# Substitutions in an antibody Fv directed at a ChsH2 OB-fold protein

The target was a ChsH2 C-terminal OB-fold domain-containing protein from Actinomycetes.

Target sequence: MSEQKVSRLGPWVERPFPPLLPEIVPFWEGLRRHEFRLVKCRRCGACYYPYTVCVRHADIPDFDEMEWAPTSGRGTVFAHLTVHKVVDPAFQPDLPYVLALIELDEGPLFATRIVDCDPQDVRIGRRAAVKYHDVPGQDRTLPFFVLQD

Starting heavy (HC) and light (LC) chains, each numbered sequentially: VH: DVQLQESGPSLVKPSQTLSLTCSVTGDSISDGGWSWIRKFPGNRLEYMGYVNYKGFAYYNPSLKSRISITRDTSKNQYYLDLNSVTTEDTATYYCANLALEYWGQGTLVTVSA VL: DIVLTQSPATLSVTPGNSVSLSCRASQSISKKLHWYQQKSHESPRLLIKYASKLVSGIPSRFSGSGSGTDFTLSINSVETEDFGMYFCQQSLISPETFGGGTKLEIK

Predicted complex (target, then binder):
């Protein structure tokens, strides 16, 4: 059987990380533990990303009513595109790669890369799950997604 | 006002499934989140998990392979199933809303041969 | 998991005196700390939410303070109905966790 060309993470090259905003530190701490955390409403359990008050109960917005919770890390491809060219040399080894919006089972849209697949297999409606990438030599973990069967 | 009442068996044999029902009155369960908590002999409280307004459930990792929380909005009830119980699961079980403001009276479940 | 450590484990008091109960968190939980009372054969009863907000219907002799890792429940002029167990609980990160409790008993 011939090997399929895959969307893969190339050799790790130093690159910018998303900023560590104080409000979302628990999200990043969760990733280091291989846990996909979202904020949830303490009244109804509705989940949000990255950080907001509950829109279902927001007569008066109250961040005290929000709690970080482990979630499934699973969802459905909502939108995607394949990147064939980049300017930043750090991302060149990863080409071609797939950017996607994942509609998480808990509701929020989550922007990420889909890795370890033929880009042609990425279709709207496909199931996907988080793959935690522990950055070599650093105390950071990035949330990529992989297609599920 | 919101009221919660646990029901189910008071005695369960090891290796079986513990099944409990929480009946909710005074509010629709489809508008909120609903929890199960247990209190062991010796007064240790453990949060077991919850079901949210859409019917998705989330579990304490210590229980996740054994626990199921489901609901039936037409009966205004939600349920706990705990599989493969041992004597260490002997506890008083409480249902409560997600924010732990309203609690049922609790039901003692003994796991014994 | 966030560990809550309550002290003392048991507190003996003569009615009419005031007491303070301590809850310490293993990491900062901001003000996301709640206090419960549980008397024998009863369900837990929420007293204080978000460190310092007194719940409607709870006597004003109860008050809470603290932020970050160190929290205190105070009972001014303890009454005989106040004896029982007291638990703290955090809501920063699931799973919610409880302290081990402080038993308030008559001296």
């Amino acid at each position: 059987m011939s090997e399929q060309k895959v969307s893969r993470l190339g050799p790790w090259v130093e690159r910018p990380f998303p900023p560590l905003l104080p409000e979302i530190v628990p999200f990043w701490e969760g990733l280091r533990r291989h846990e996909f955390r979202l904020v949830k409403c303490r009244r109804c359990g509705a989940c949000y990303y990255p950080y907001t008050v509950c829109v279902r109960h927001a007569d008066i917005p109250d961040f005290d009513e929000m709690e970080w919770a482990p979630t499934s890390g699973r969802g459905t491809v909502f939108a995607h595109l394949t990147v064939h060219k980049v300017v930043d040399p750090a991302f060149q080894p990863d080409l071609p790669y797939v950017l996607a919006l994942i509609e998480l089972d808990e509701g929020p849209l989550f922007a990420t890369r889909i890795v370890d697949c033929d880009p042609q297999d990425v279709r709207i409606g496909r199931r996907a799950a988080v793959k935690y990438h522990d950055v070599p030599g650093q105390d950071r973990t990035l949330p990529f997604f992989v297609l599920q069967d | 006002d919101v009221q919660l009442q646990e029901s189910g068996p008071s005695l369960v044999k090891p290796s079986q499934t513990l099944s409990l029902t929480c009946s909710v009155t005074g509010d629709s369960i489809s508008d909120g989140g609903w929890s199960w908590i247990r209190k062991f002999p010796g007064n240790r409280l453990e949060y077991m998990g919850y079901v949210n307004y859409k019917g998705f459930a989330y579990y304490n990792p210590s229980l996740k392979s054994r626990i199921s929380i489901t609901r039936d909005t037409s009966k205004n009830q939600y349920y706990l199933d705990l599989n493969s119980v041992t004597t260490e699961d002997t506890a008083t079980y409480y249902c409560a809303n997600l924010a732990l403001e309203y609690w049922g009276q609790g039901t003692l479940v003994t796991v014994s041969a | 998991d966030i560990v809550l450590t309550q002290s003392p484990a048991t507190l003996s008091v003569t009615p009419g005196n005031s007491v303070s109960l301590s809850c310490r968190a293993s990491q900062s939980i901001s003000k996301k700390l709640h206090w419960y009372q549980q008397k024998s054969h009863e369900s837990p009863r929420l007293l204080i939410k978000y460190a310092s907000k007194l719940v409607s219907g709870i006597p004003s002799r109860f008050s809470g303070s603290g932020s970050g890792t160190d929290f205190t429940l105070s009972i001014n002029s303890v009454e005989t109905e106040d004896f029982g167990m007291y638990f703290c609980q955090q809501s920063l990160i699931s799973p919610e966790t409880f302290g081990g409790g402080t038993k308030l008993e008559i001296k």

All structures were computed, and each substitution's effect was inferred from how a prediction model scored the interface, not from measurement.

## CDR-H2 and CDR-L3

The first step, HC Y53K, sharply lowered predicted affinity relative to the starting design, the initial reference. HC Tyr53 had rested against target Cys44, Ala46 and Arg56, with a main-chain hydrogen bond to Cys44. The lysine variant could not be placed reliably, but losing the ring and bringing a positive charge near target Arg56 were plausible causes.

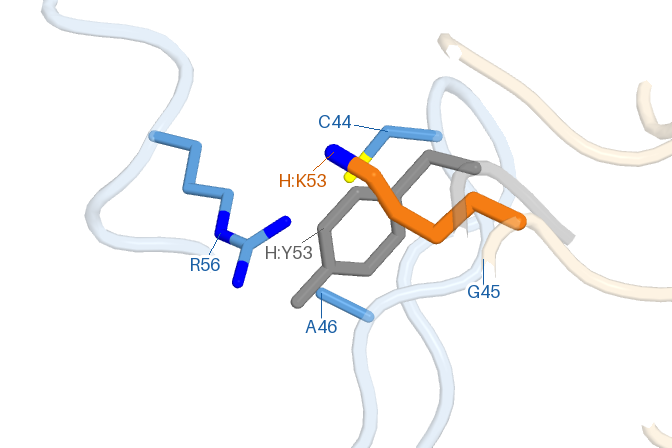
HC Y53K near target Cys44, Ala46 and Arg56, with the old side chain in gray, the new in orange and target residues in blue. Dashes in these pictures mark polar contacts in a single prediction; the discussion ignores those that don't recur across predictions.

LC I93L left predicted binding essentially unchanged and was not retained. Leucine kept the isoleucine's contact with target Arg37 and also reached Trp68, while the salt bridge between LC Glu96 and target Lys40 disappeared. Either aliphatic isomer appeared to suit the site.

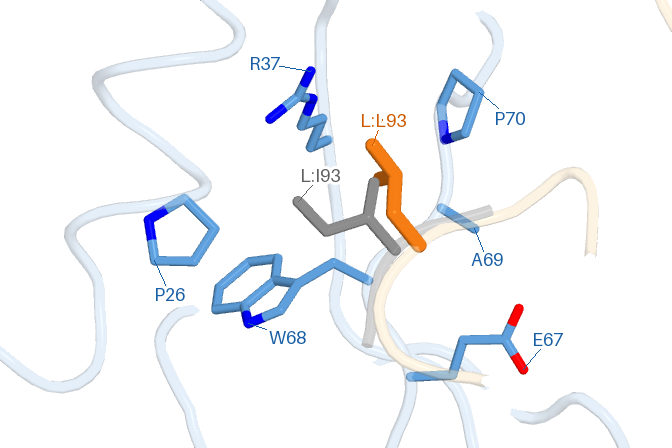
LC I93L beside target Arg37 and Trp68.

With LC S94R, predicted binding was far weaker. LC Ser94 had hydrogen-bonded to target Lys40 and Glu67, paired backbones with Trp68 and touched Ala69. No dependable complex emerged for arginine. Despite the nearby acid, its long, cationic side chain may have been hard to accommodate beside target Lys40.

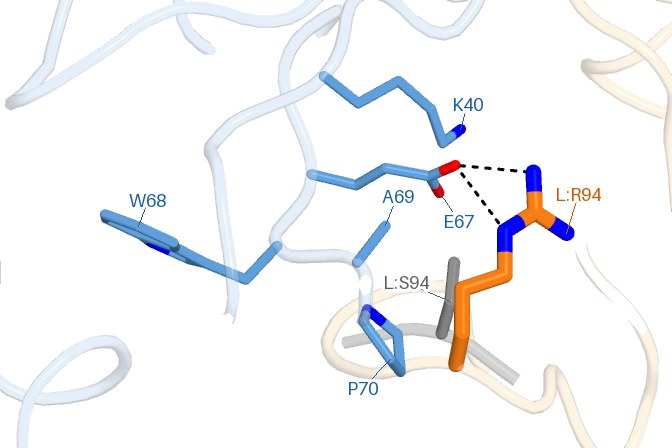
LC S94R with target Lys40, Glu67, Trp68 and Ala69.

HC Y58R made no appreciable difference to the score, so the reference stood. The tyrosine had lain against target Thr71 and Glu106. Arginine formed a salt bridge with Glu106 but gave up Thr71, and LC Lys32 lost its packing against target Asp64. These gains and losses may have cancelled.

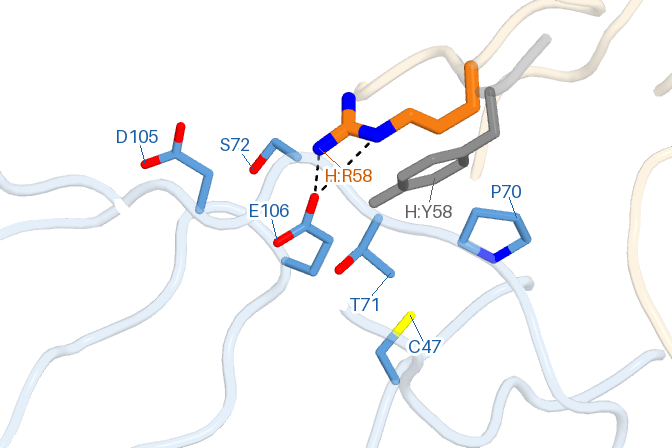
HC Y58R near target Thr71 and Glu106.

## CDR-H3 and CDR-H1

Predicted affinity fell with HC A99D, which was discarded. Like the alanine, aspartate contacted target Arg42 and hydrogen-bonded to it through the main chain, but it formed no salt bridge. The contacts did not explain the decline, although partly burying an unpaired carboxylate could have been costly.

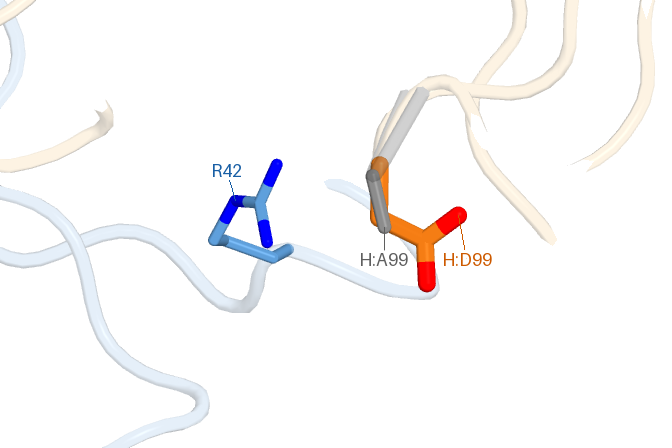
HC A99D next to target Arg42.

HC G33K was far inferior to the reference by the score. HC Gly33 had made a backbone hydrogen bond with target Arg43, and the model found no convincing arrangement for the variant. So close an approach probably left little room for lysine, whose charge was also ill suited to an arginine-bearing loop.

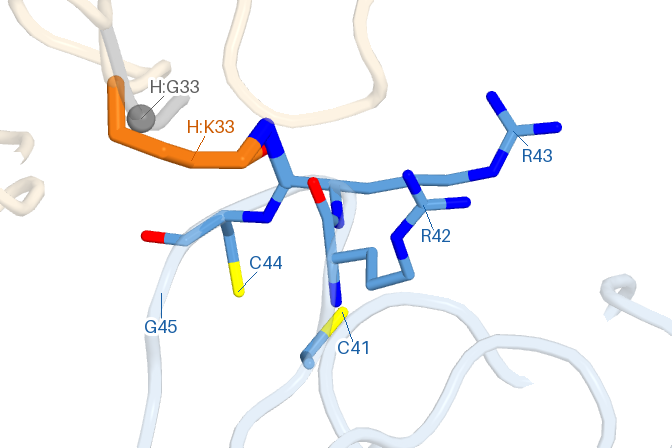
HC G33K at the target loop containing Arg42, Arg43 and Cys44.

HC D31S was neutral for predicted binding and was set aside. The aspartate had only grazed target Cys44, Arg56 and His57, and serine remained similarly marginal to Cys44 and Arg56. In this background, the acid apparently contributed little.

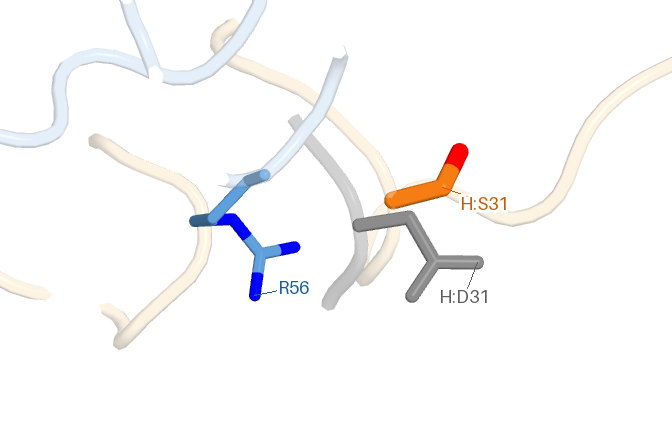
HC D31S near target Arg56.

HC G32M raised predicted affinity and became the reference. Glycine had scarcely reached target Arg43 and Cys44, whereas methionine packed against Arg43, its flexible, nonpolar side chain being a reasonable partner for the aliphatic stem of arginine. Neighbouring HC Asp31 also gained a salt bridge and a backbone hydrogen bond to target Arg56. The benefit may therefore have combined direct packing with a better-seated loop.

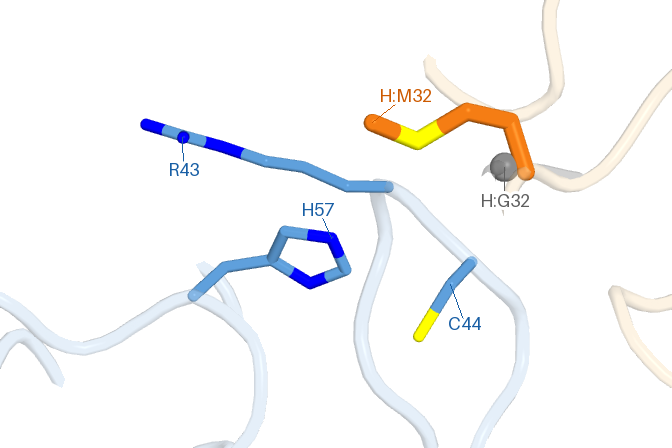
HC G32M with target Arg43, Cys44 and His57.

HC L98Y gave weaker predicted binding than the new reference and was dropped. Leucine had contacted only target Arg42. Tyrosine extended to Lys40, Cys41 and Gly45 as well and hydrogen-bonded to Lys40 and Glu67, while HC Tyr50 gained a hydrogen bond to target Lys40. However, HC Asp31 lost its backbone bond to target Arg56, and LC Glu96 its salt bridge to target Lys40. The larger ring seemed to add contacts at the expense of existing ones.

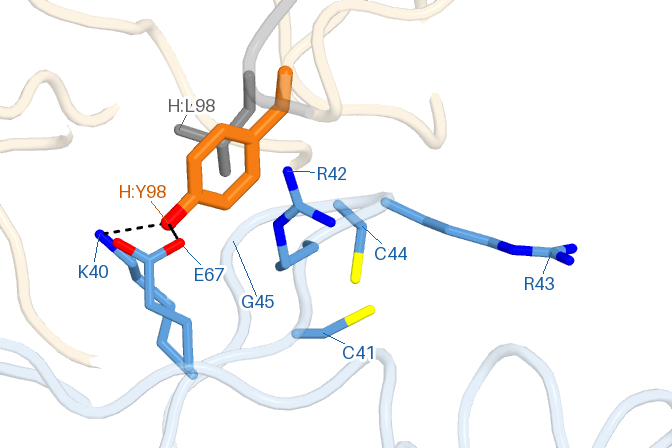
HC L98Y among target Lys40, Cys41, Arg42, Gly45 and Glu67.

The score held steady with HC A99L, and alanine was kept. Leucine preserved the main-chain bonds and packing at target Arg42, and both it and HC Leu98 now touched target Arg43. Together with the aspartate result, this suggested that the position tolerated nonpolar bulk better than negative charge.

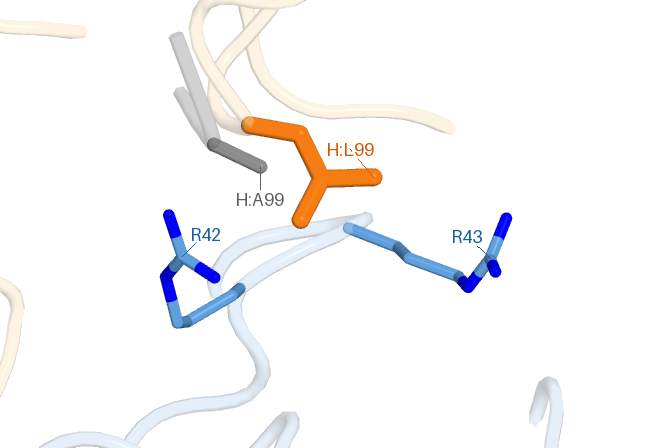
HC A99L beside target Arg42 and Arg43.

## CDR-H2 and CDR-L3 around target Lys40 and Cys44

HC Y50H had little effect on predicted affinity and was not adopted. Histidine lay against target Lys40, as tyrosine had in the reference. Elsewhere, HC Tyr58 lost contact with target Pro70, and LC Ser94 lost hydrogen bonds to target Lys40 and Glu67. Exchanging one largely neutral ring for another apparently offered the lysine nothing new.

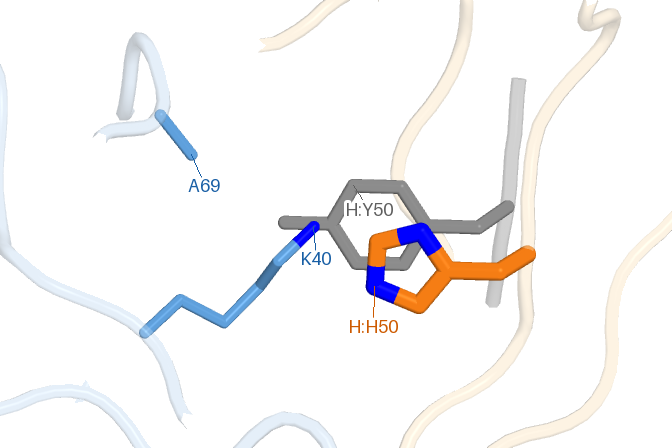
HC Y50H near target Lys40 and Ala69.

HC Y53F scored on a par with the reference, which was kept. Phenylalanine reproduced the packing against target Cys44, Ala46 and Arg56 and the backbone bond to Cys44. Given the earlier lysine result, the ring appeared to matter and the hydroxyl to be dispensable.

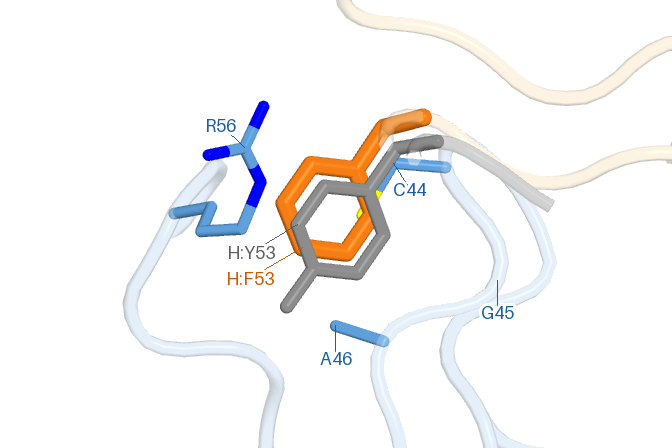
HC Y53F against target Cys44, Ala46 and Arg56.

Predicted binding strengthened with HC Y50D, which was carried into the reference. A salt bridge to target Lys40 replaced the tyrosine's packing, and that lysine lost its links to LC Ser94 and LC Glu96. HC Asn52 gained a hydrogen bond to the backbone of target Gly45, and LC Tyr50 gained contact with target Glu65. Aspartate probably succeeded by supplying the countercharge that tyrosine and histidine lacked.

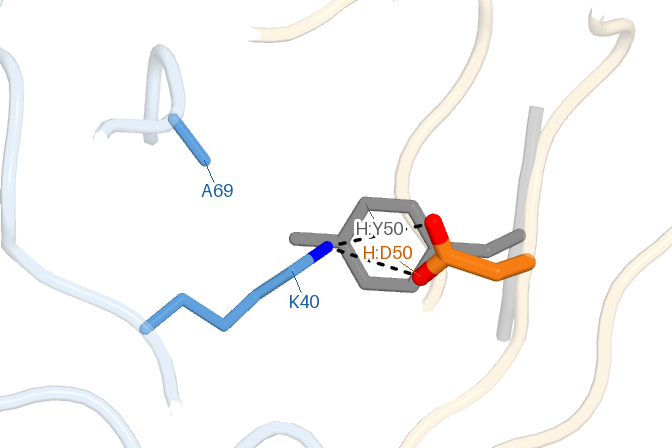
HC Y50D with target Lys40 and Ala69.

LC S94L was superior by the score and became the reference in turn. By this stage, serine hydrogen-bonded to target Glu67 but no longer to Lys40. Leucine traded that bond for packing against Glu67, while keeping the Ala69 contact and the backbone pairing with Trp68. LC Glu96 also formed a salt bridge with target Arg42. Moderate, uncharged bulk seemed to fit where arginine had not, perhaps because HC Asp50 now satisfied target Lys40.

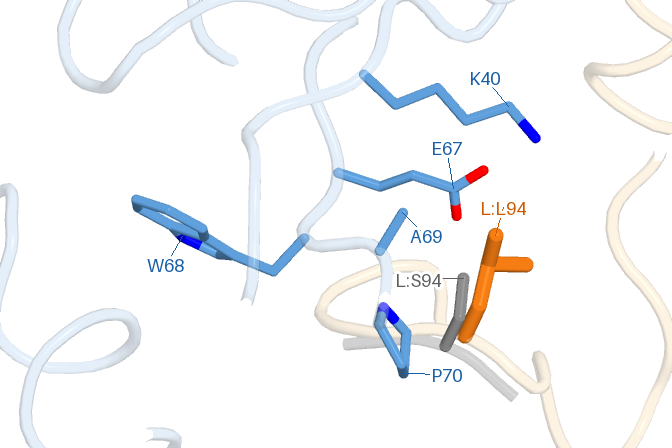
LC S94L with target Lys40, Glu67, Trp68 and Ala69.

Repeated in this background, HC Y53F again left predicted affinity about level, and tyrosine stayed. Both rings made the same contacts with target Cys44, Ala46 and Arg56, reinforcing the inference that the hydroxyl added little.

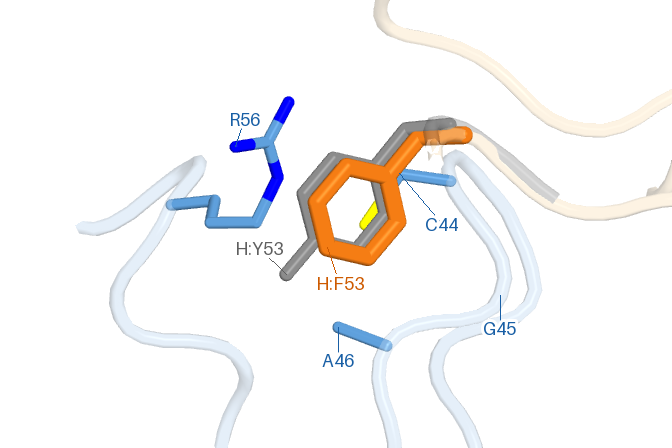
HC Y53F alongside target Cys44, Ala46 and Arg56.

## The complete interface

The best design carried HC G32M + HC Y50D + LC S94L. Its interface was modelled with confidence, and its predicted binding was far stronger than that of the starting design.

Final sequence: VH: DVQLQESGPSLVKPSQTLSLTCSVTGDSISDMGWSWIRKFPGNRLEYMGDVNYKGFAYYNPSLKSRISITRDTSKNQYYLDLNSVTTEDTATYYCANLALEYWGQGTLVTVSA VL: DIVLTQSPATLSVTPGNSVSLSCRASQSISKKLHWYQQKSHESPRLLIKYASKLVSGIPSRFSGSGSGTDFTLSINSVETEDFGMYFCQQSLILPETFGGGTKLEIK

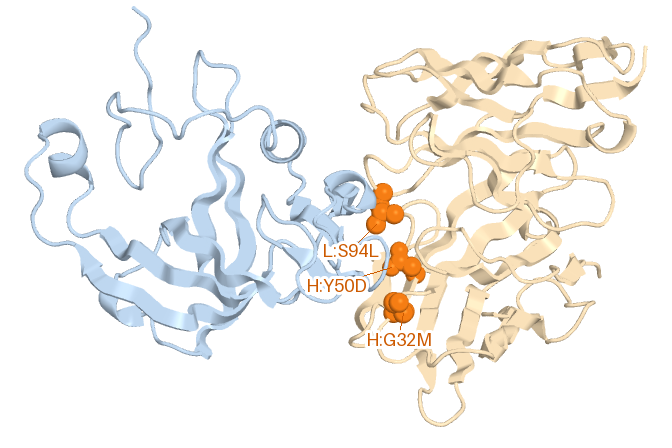
The whole final complex, with the target in pale blue, the binder in pale orange and side chains differing from the start as orange spheres.

The predictions favored a binder that gripped the target's Arg42–Gly45 loop and Trp68 strand through the main chain, here using HC Gly33, HC Tyr53, HC Ala99, LC Leu92 and LC Leu94. Around this frame they favored acids facing the target's basic residues: HC Asp50 at Lys40, LC Glu96 at Arg42 and HC Asp31 at Arg56, although only the first was shown to raise the score. LC Lys32, LC Tyr50 and LC Lys53, none of which was varied, engaged the region around target Asp64.

The preferred packing residues were methionine at HC 32, either tyrosine or phenylalanine at HC 53, leucine at HC 98 and LC 94, and alanine or leucine at HC 99. The changes to avoid were long cationic side chains at HC 33, HC 53 and LC 94, which cost the most, followed by tyrosine at HC 98 and aspartate at HC 99. Additional contacts alone did not reliably raise predicted affinity.